Side chain replacements in a minibinder against an antitoxin domain protein

The target is an antitoxin Xre/MbcA/ParS-like toxin-binding domain-containing protein from Gammaproteobacteria.

Target sequence: MMSDMTEEERVQLTQGVLGLLDDWGISGKDQLLLLGLNDAPAREIRQLRENRPLPDIPDVMLRVEHLICIADALRTTYPFSRHMGKLWMNKPNRKFRQRTPAATMVEDGIVGLISVRSYLDCSYSWDITTSVS

Starting binder: SKAIEEFLEKLERKARELMKNNPGYSLKEFRDEFYNIVKKELRKFMKEKYKGYSEKEYEEEFDEAMEIGVKLMRKARKIFKEVYEEFVKENS

Folding the sequences together gives this model.
Amino acid sequence: MMSDMTEEERVQLTQGVLGLLDDWGISGKDQLLLLGLNDAPAREIRQLRENRPLPDIPDVMLRVEHLICIADALRTTYPFSRHMGKLWMNKPNRKFRQRTPAATMVEDGIVGLISVRSYLDCSYSWDITTSVS
Amino acid sequence: SKAIEEFLEKLERKARELMKNNPGYSLKEFRDEFYNIVKKELRKFMKEKYKGYSEKEYEEEFDEAMEIGVKLMRKARKIFKEVYEEFVKENS
Repeated sequence: MMSDMTEEERVQLTQGVLGLLDDWGISGKDQLLLLGLNDAPAREIRQLRENRPLPDIPDVMLRVEHLICIADALRTTYPFSRHMGKLWMNKPNRKFRQRTPAATMVEDGIVGLISVRSYLDCSYSWDITTSVS
Repeated sequence: SKAIEEFLEKLERKARELMKNNPGYSLKEFRDEFYNIVKKELRKFMKEKYKGYSEKEYEEEFDEAMEIGVKLMRKARKIFKEVYEEFVKENS
């Protein structure tokens, strides 16, 4: 959770997440769907990009965790090119039924985020205290 | 291949050293620190594997590069699990 972060740190995290989604080529509307904020008015979108943190709602924060882990895994796999992450996000992939990873995340909600994260096997998938195998 | 075997052997050594040197760490602390170690080593491995490639050549290898990276990350997770289970067993 973000409960131990200052307001300023939460704003910086928010800007980082929006920037990440921009880098992947995901539209502003689709960014809201990804974050669980699909009914937010345009004014709130602008405010998030300027100086307002994402709401501290468990569902939104869980989505942020998945996105950070996905970004981290992509950076690890493609250490010398952010361009490759964008290409991967927007290339149809048979692991996602010939949809792009970006489309999977937007269309399938939290399940889609988990699917993309699980394929990349980021650190969240390493929670072996709850799984023996 | 030989390079992959050496990479995995190096990770196993680092996992064992991490746990030997930090017996008071929680599972989360071991996991997080070992994951950071794996990220650094995988980045080095991928840089060497594709050293000298042009951007176009790298793009032609895009699917293979992603599959190799994911495969090695999953093998690293297996190494962590096995070493951690041994550590817990030895200290219970």

All structures and binding effects described here are computed predictions, and none has been measured.

The first variant puts isoleucine in place of the binder's Leu27, and predicted binding is about unchanged. Leucine, on the second helix, rests against target Thr129, while isoleucine only grazes Thr130. Binder Arg43 gains a salt bridge to target Asp72, with no net benefit. Either aliphatic side chain seems acceptable, and the starting design remains the parent sequence.

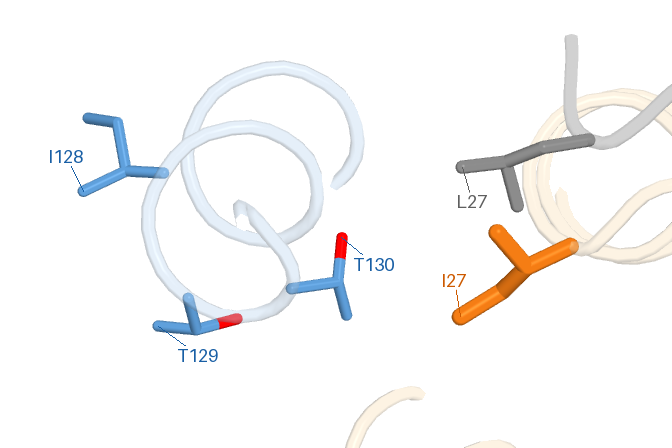
Isoleucine (orange) in place of Leu27 (gray), with target Ile128, Thr129 and Thr130 in blue. The close-ups each come from a single predicted structure, whose polar contacts are dashed; the text follows the consensus of the predictions, so the two can differ.

Valine in place of Arg77, on the binder's third helix, is expected to hurt. Arginine forms a salt bridge with target Asp121 and lies against Trp126. The variant cannot be placed reliably, but a short, neutral side chain probably lacks the charge and reach for those two jobs. Arg77 stays.

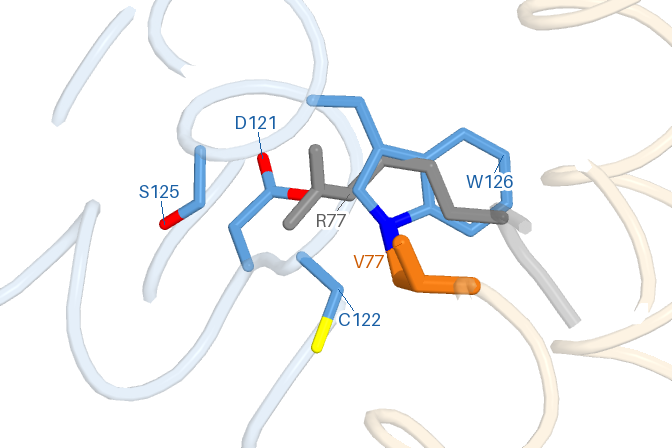
Valine in place of Arg77, near target Asp121 and Trp126.

With leucine in place of Lys47 and arginine in place of Gly69, the modelled interface improves. On the second helix, leucine touches both target Pro79 and Phe80, where lysine meets only Phe80. On the third, glycine hardly reaches target Thr77, whereas arginine lies against Ala73 and Thr77 and hydrogen bonds to Thr77 and the Leu120 backbone. It appears to fill an empty space, although this variant alone cannot divide the credit. Both replacements enter the parent sequence.

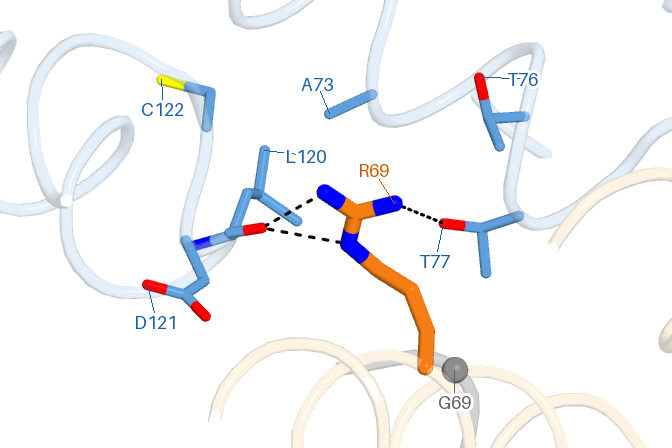
Arginine in place of Gly69, with target Ala73, Thr77 and Leu120.

Tyrosine in place of Arg69 makes the modelled interface deteriorate. The ring contacts target Thr76, Thr77 and Leu120, and the hydrogen bond to the Leu120 backbone survives. The bond to Thr77 and the contact with Ala73 go, however, and binder Ala65 leaves target Tyr78. A single hydroxyl probably cannot stand in for arginine's several donors, so arginine is kept.

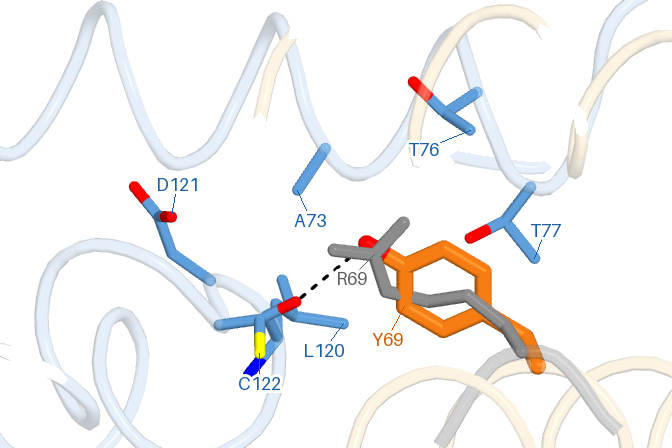
Tyrosine in place of Arg69, among target Ala73, Thr76, Thr77 and Leu120.

Histidine in place of Met73 is expected to hurt badly. This third-helix methionine nestles against target Asp121 and Trp126. There is no trustworthy bound structure for the variant, so it is only an inference that a rigid, polar ring fits poorly where a flexible, nonpolar chain sits. Met73 is retained.

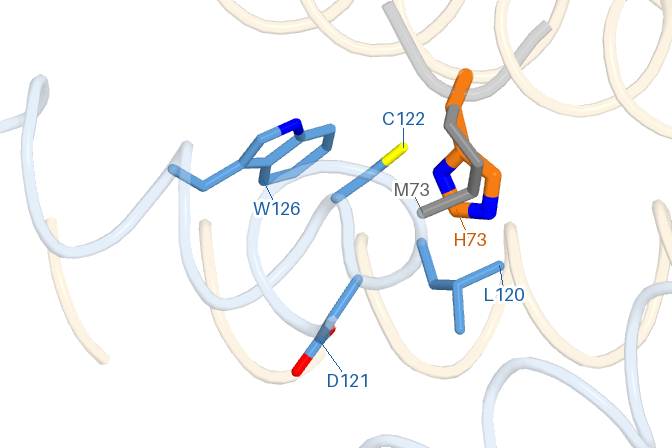
Histidine in place of Met73, beside target Asp121 and Trp126.

Next comes lysine in place of Leu47, a reversion that is expected to hurt. Both residues touch target Pro79 and Phe80 here, but with lysine, binder Tyr50 loses its contact with that phenylalanine. The comparison isolates a contribution from leucine, which stays, and suggests that these two nonpolar rings prefer an uncharged neighbor.

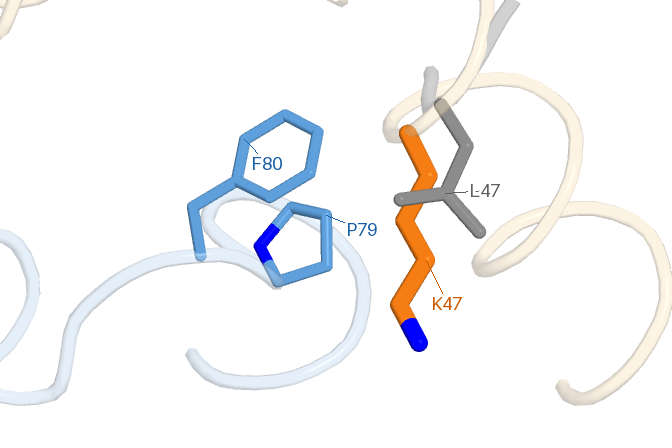
Lysine in place of Leu47, against target Pro79 and Phe80.

The modelled interface deteriorates with asparagine in place of Arg74. The third-helix arginine has a backbone hydrogen bond with target Asp121, while asparagine makes no lasting contact. Binder Arg31 also loses its salt bridge to target Asp127, so the cost may be spread over both helices. The parent sequence is unchanged.

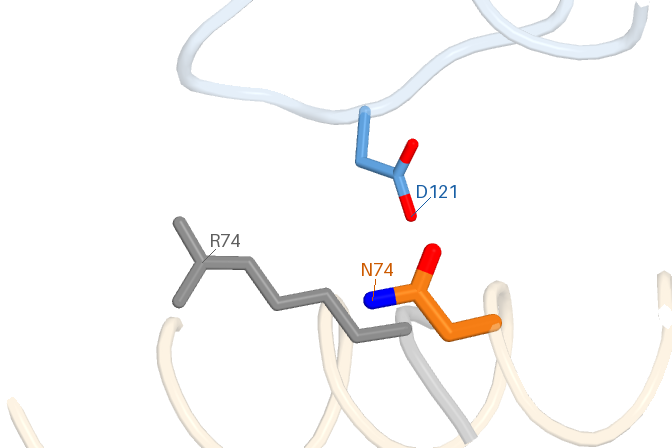
Asparagine in place of Arg74, with target Asp121.

Phenylalanine in place of Arg69 is expected to hurt. Its ring sits on target Thr76 and Thr77 but has no donor to reproduce arginine's hydrogen bonds to Thr77 and the Leu120 backbone. Binder Phe62 also loses its backbone bond to target Tyr78. Bulk alone seems insufficient at this site, and arginine stays.

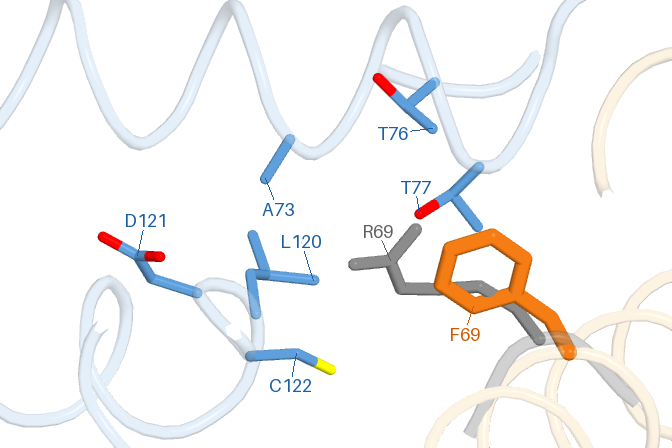
Phenylalanine in place of Arg69, near target Thr76, Thr77 and Leu120.

When a variant carries phenylalanine in place of Tyr58 and serine in place of Ala65, the modelled interface deteriorates. Both are on the third helix. Phenylalanine keeps contact with target Tyr78 and Phe80 and adds Met84, but lacks the hydroxyl for tyrosine's bond to the Thr77 backbone. Serine gives up alanine's contact with target Tyr78 and just brushes Thr77. Binder Met46, Leu47 and Phe62 also lose interactions with this target loop. Either replacement could be responsible, and neither is kept.

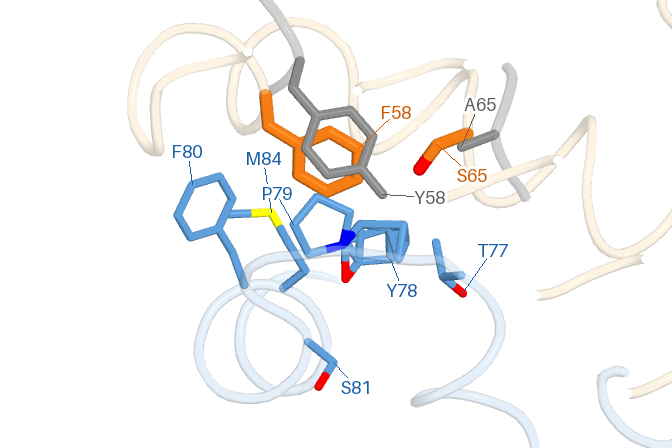
Phenylalanine in place of Tyr58 and serine in place of Ala65, with target Thr77, Tyr78, Phe80 and Met84.

Isoleucine in place of Leu47 is expected to help. It meets the same target residues, Pro79 and Phe80, and binder Tyr58 actually loses its bond to the target's Thr77 backbone, so the contacts do not explain the gain. Branching nearer the backbone may simply fit this loop better. Ile47 joins the parent sequence.

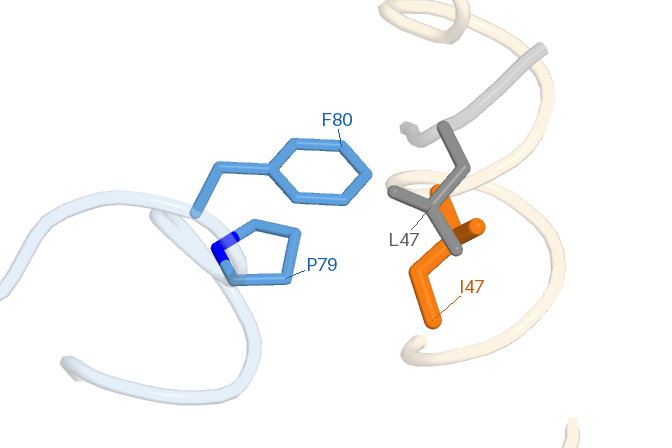
Isoleucine in place of Leu47, against target Pro79 and Phe80.

With tryptophan in place of Arg69, the modelled interface deteriorates sharply. In the parent sequence, arginine fits among target Ala73, Thr77 and Leu120 and bonds to the backbones of Ala73 and Leu120. The variant's position on the target is uncertain, but the indole is plausibly too broad and stiff to do the same. Arg69 remains.

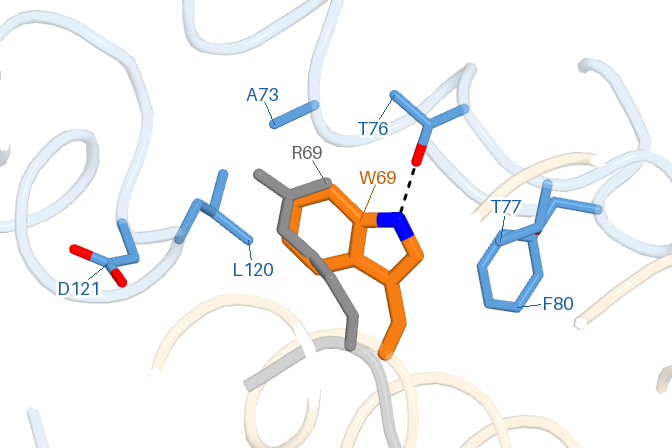
Tryptophan in place of Arg69, with target Ala73, Thr77 and Leu120.

Serine in place of Tyr58, together with valine in place of the binder's Phe80, is expected to hurt severely. Tyr58 covers target Tyr78, Phe80, Ser81 and Met84, while binder Phe80, farther along the third helix, meets target Trp126. No dependable bound arrangement emerges. Shrinking both rings probably strips packing from two separate patches, though their shares are unknown. Both aromatics stay.

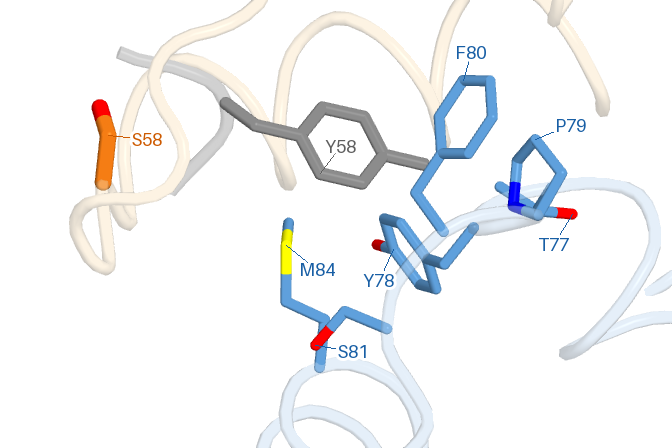
Serine in place of Tyr58, with the variant laid onto the parent's pose, near target Tyr78, Phe80, Ser81 and Met84.

Glutamate in place of Leu27 makes the modelled interface deteriorate greatly. Leucine by now only skims target Val132, and glutamate finds no stable partner, so local contacts hardly account for the size of the effect. Farther away, some contacts form, but binder Phe62 and Ala65 lose interactions with target Tyr78. The charge may disturb the binder's own packing or its seating. Leucine is kept.

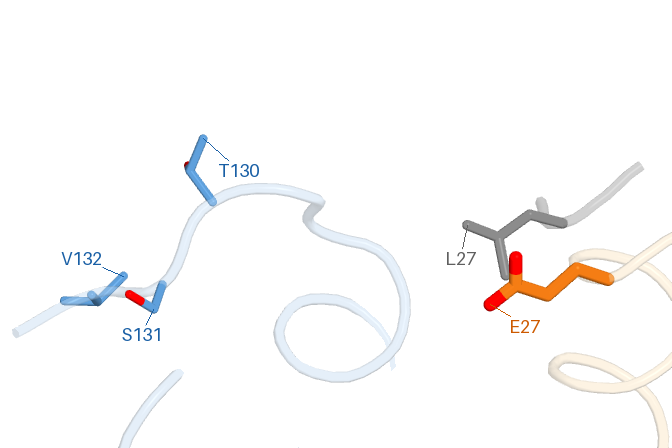
Glutamate in place of Leu27, near target Thr130, Ser131 and Val132.

Tryptophan in place of Phe87, late in the binder's third helix, is expected to hurt. Neither ring holds a contact with the target, and binder Tyr58 even regains its bond to the target's Thr77 backbone. The contacts leave the result unexplained, though crowding within the binder is possible. Phe87 stays.

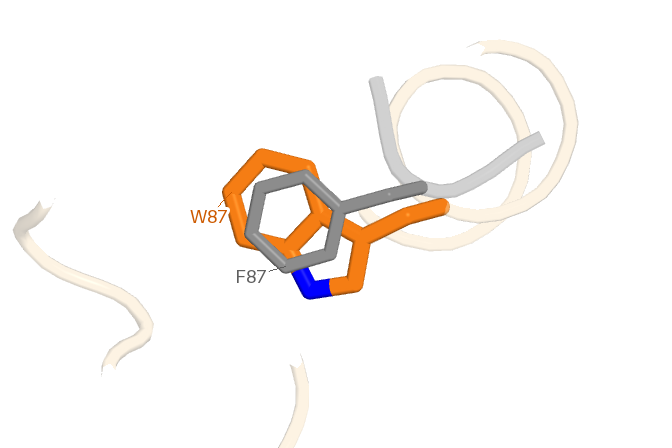
Tryptophan in place of Phe87, with no target residue close enough to draw.

Combining glutamate in place of Leu27 with arginine in place of Met73 is expected to hurt a great deal. The variant has no reliable placement, so the fate of methionine's contacts with target Asp121 and Trp126 is unclear. Since the glutamate is very costly alone, arginine cannot be blamed separately; it merely fails to rescue the design. Both are dropped.

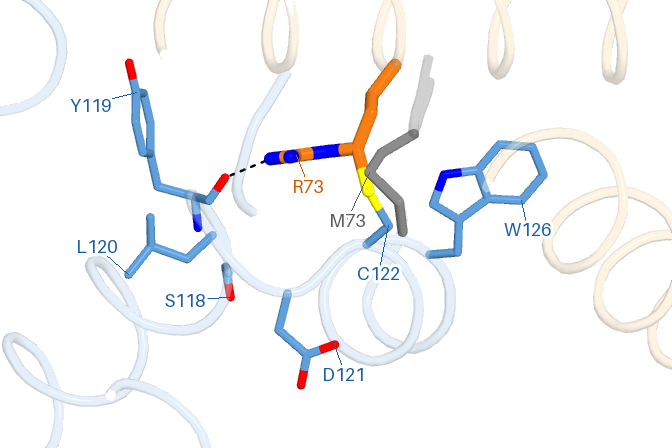
Arginine in place of Met73, near target Tyr119, Asp121 and Trp126.

With histidine in place of Tyr35, the modelled interface improves greatly. The second-helix tyrosine lies against target Cys122, Ser123 and Trp126 and bonds to the Ser123 backbone. Histidine instead hydrogen bonds to Asp121 and Ser123, and its compact ring, able to donate and accept, probably suits this polar pair. Elsewhere, a little packing is lost and binder Tyr58 gains a bond to the target's Phe80 backbone. His35 is carried forward.

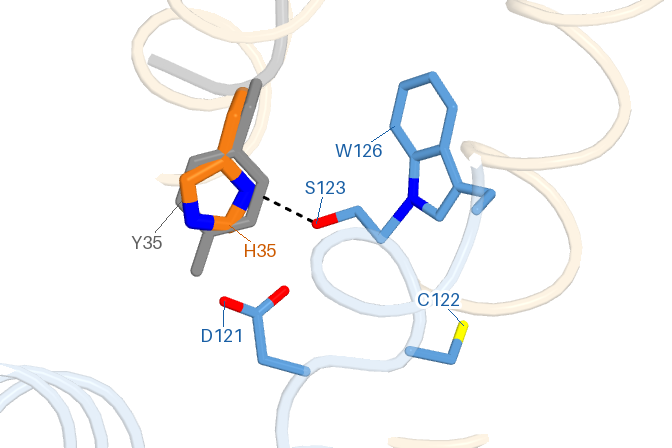
Histidine in place of Tyr35, with target Asp121, Cys122, Ser123 and Trp126.

Methionine in place of Ile47 plus tyrosine in place of Phe62 makes the modelled interface deteriorate sharply. Methionine still touches target Pro79 and Phe80, and tyrosine keeps phenylalanine's contacts with target Tyr78, Met84, Leu87, Trp88 and Lys91. Binder Glu59 gains some packing, but Tyr58 loses its bond to the target backbone and Asp63 its salt bridge to target Lys91. An added hydroxyl in a largely nonpolar site or the loss of branching at position 47 could be at fault. Neither replacement is kept.

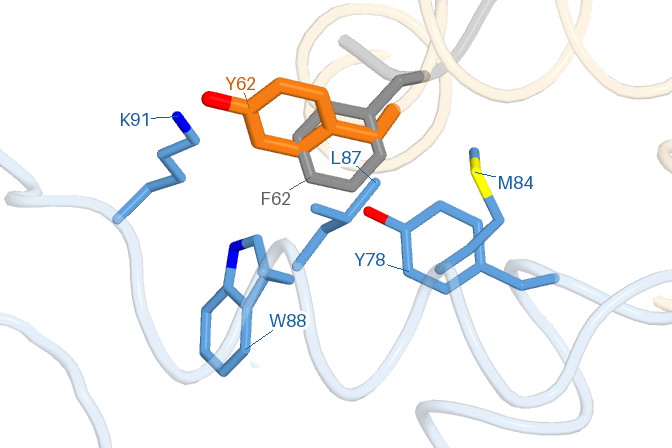
Tyrosine in place of Phe62, among target Tyr78, Met84, Leu87, Trp88 and Lys91.

The best design overall has histidine in place of Tyr35, isoleucine in place of Lys47 and arginine in place of Gly69. It is predicted to bind far better than the start, with a confidently modelled interface.

Final binder: SKAIEEFLEKLERKARELMKNNPGYSLKEFRDEFHNIVKKELRKFMIEKYKGYSEKEYEEEFDEAMEIRVKLMRKARKIFKEVYEEFVKENS

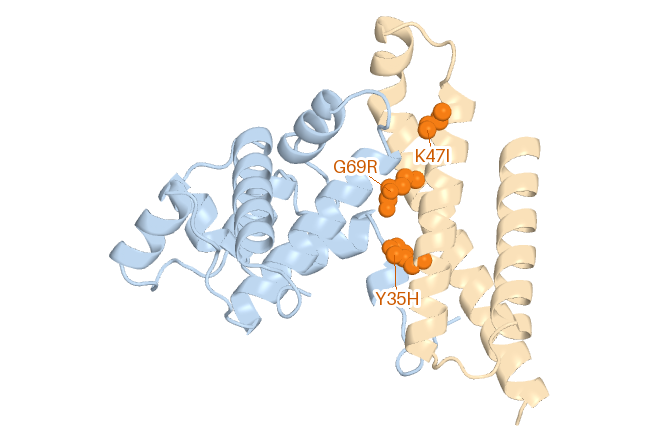
The final complex, with the target pale blue, the binder pale orange and the changed side chains as orange spheres.

The predictions favor a binder that covers the target's Tyr78 to Phe80 loop and the following helix with mostly nonpolar side chains: isoleucine at binder position 47, along with Tyr58, Phe62, Ala65 and Met66, although those four are not tested singly. At position 69 they favor arginine, whose long, flexible chain brings hydrogen bond donors to target Ala73, Thr77 and Leu120. Around target Asp121, Ser123 and Trp126, they favor a compact polar histidine at binder position 35, methionine at 73 and arginines at 74 and 77, with binder Phe80 against the tryptophan.

They disfavor aromatic rings at binder position 69, lysine at 47, histidine at 73, asparagine at 74, valine at 77, and shrinking positions 58 and 80 together. Residues with little or no target contact matter too, as the models prefer leucine or isoleucine to glutamate at 27, and phenylalanine to tryptophan at 87.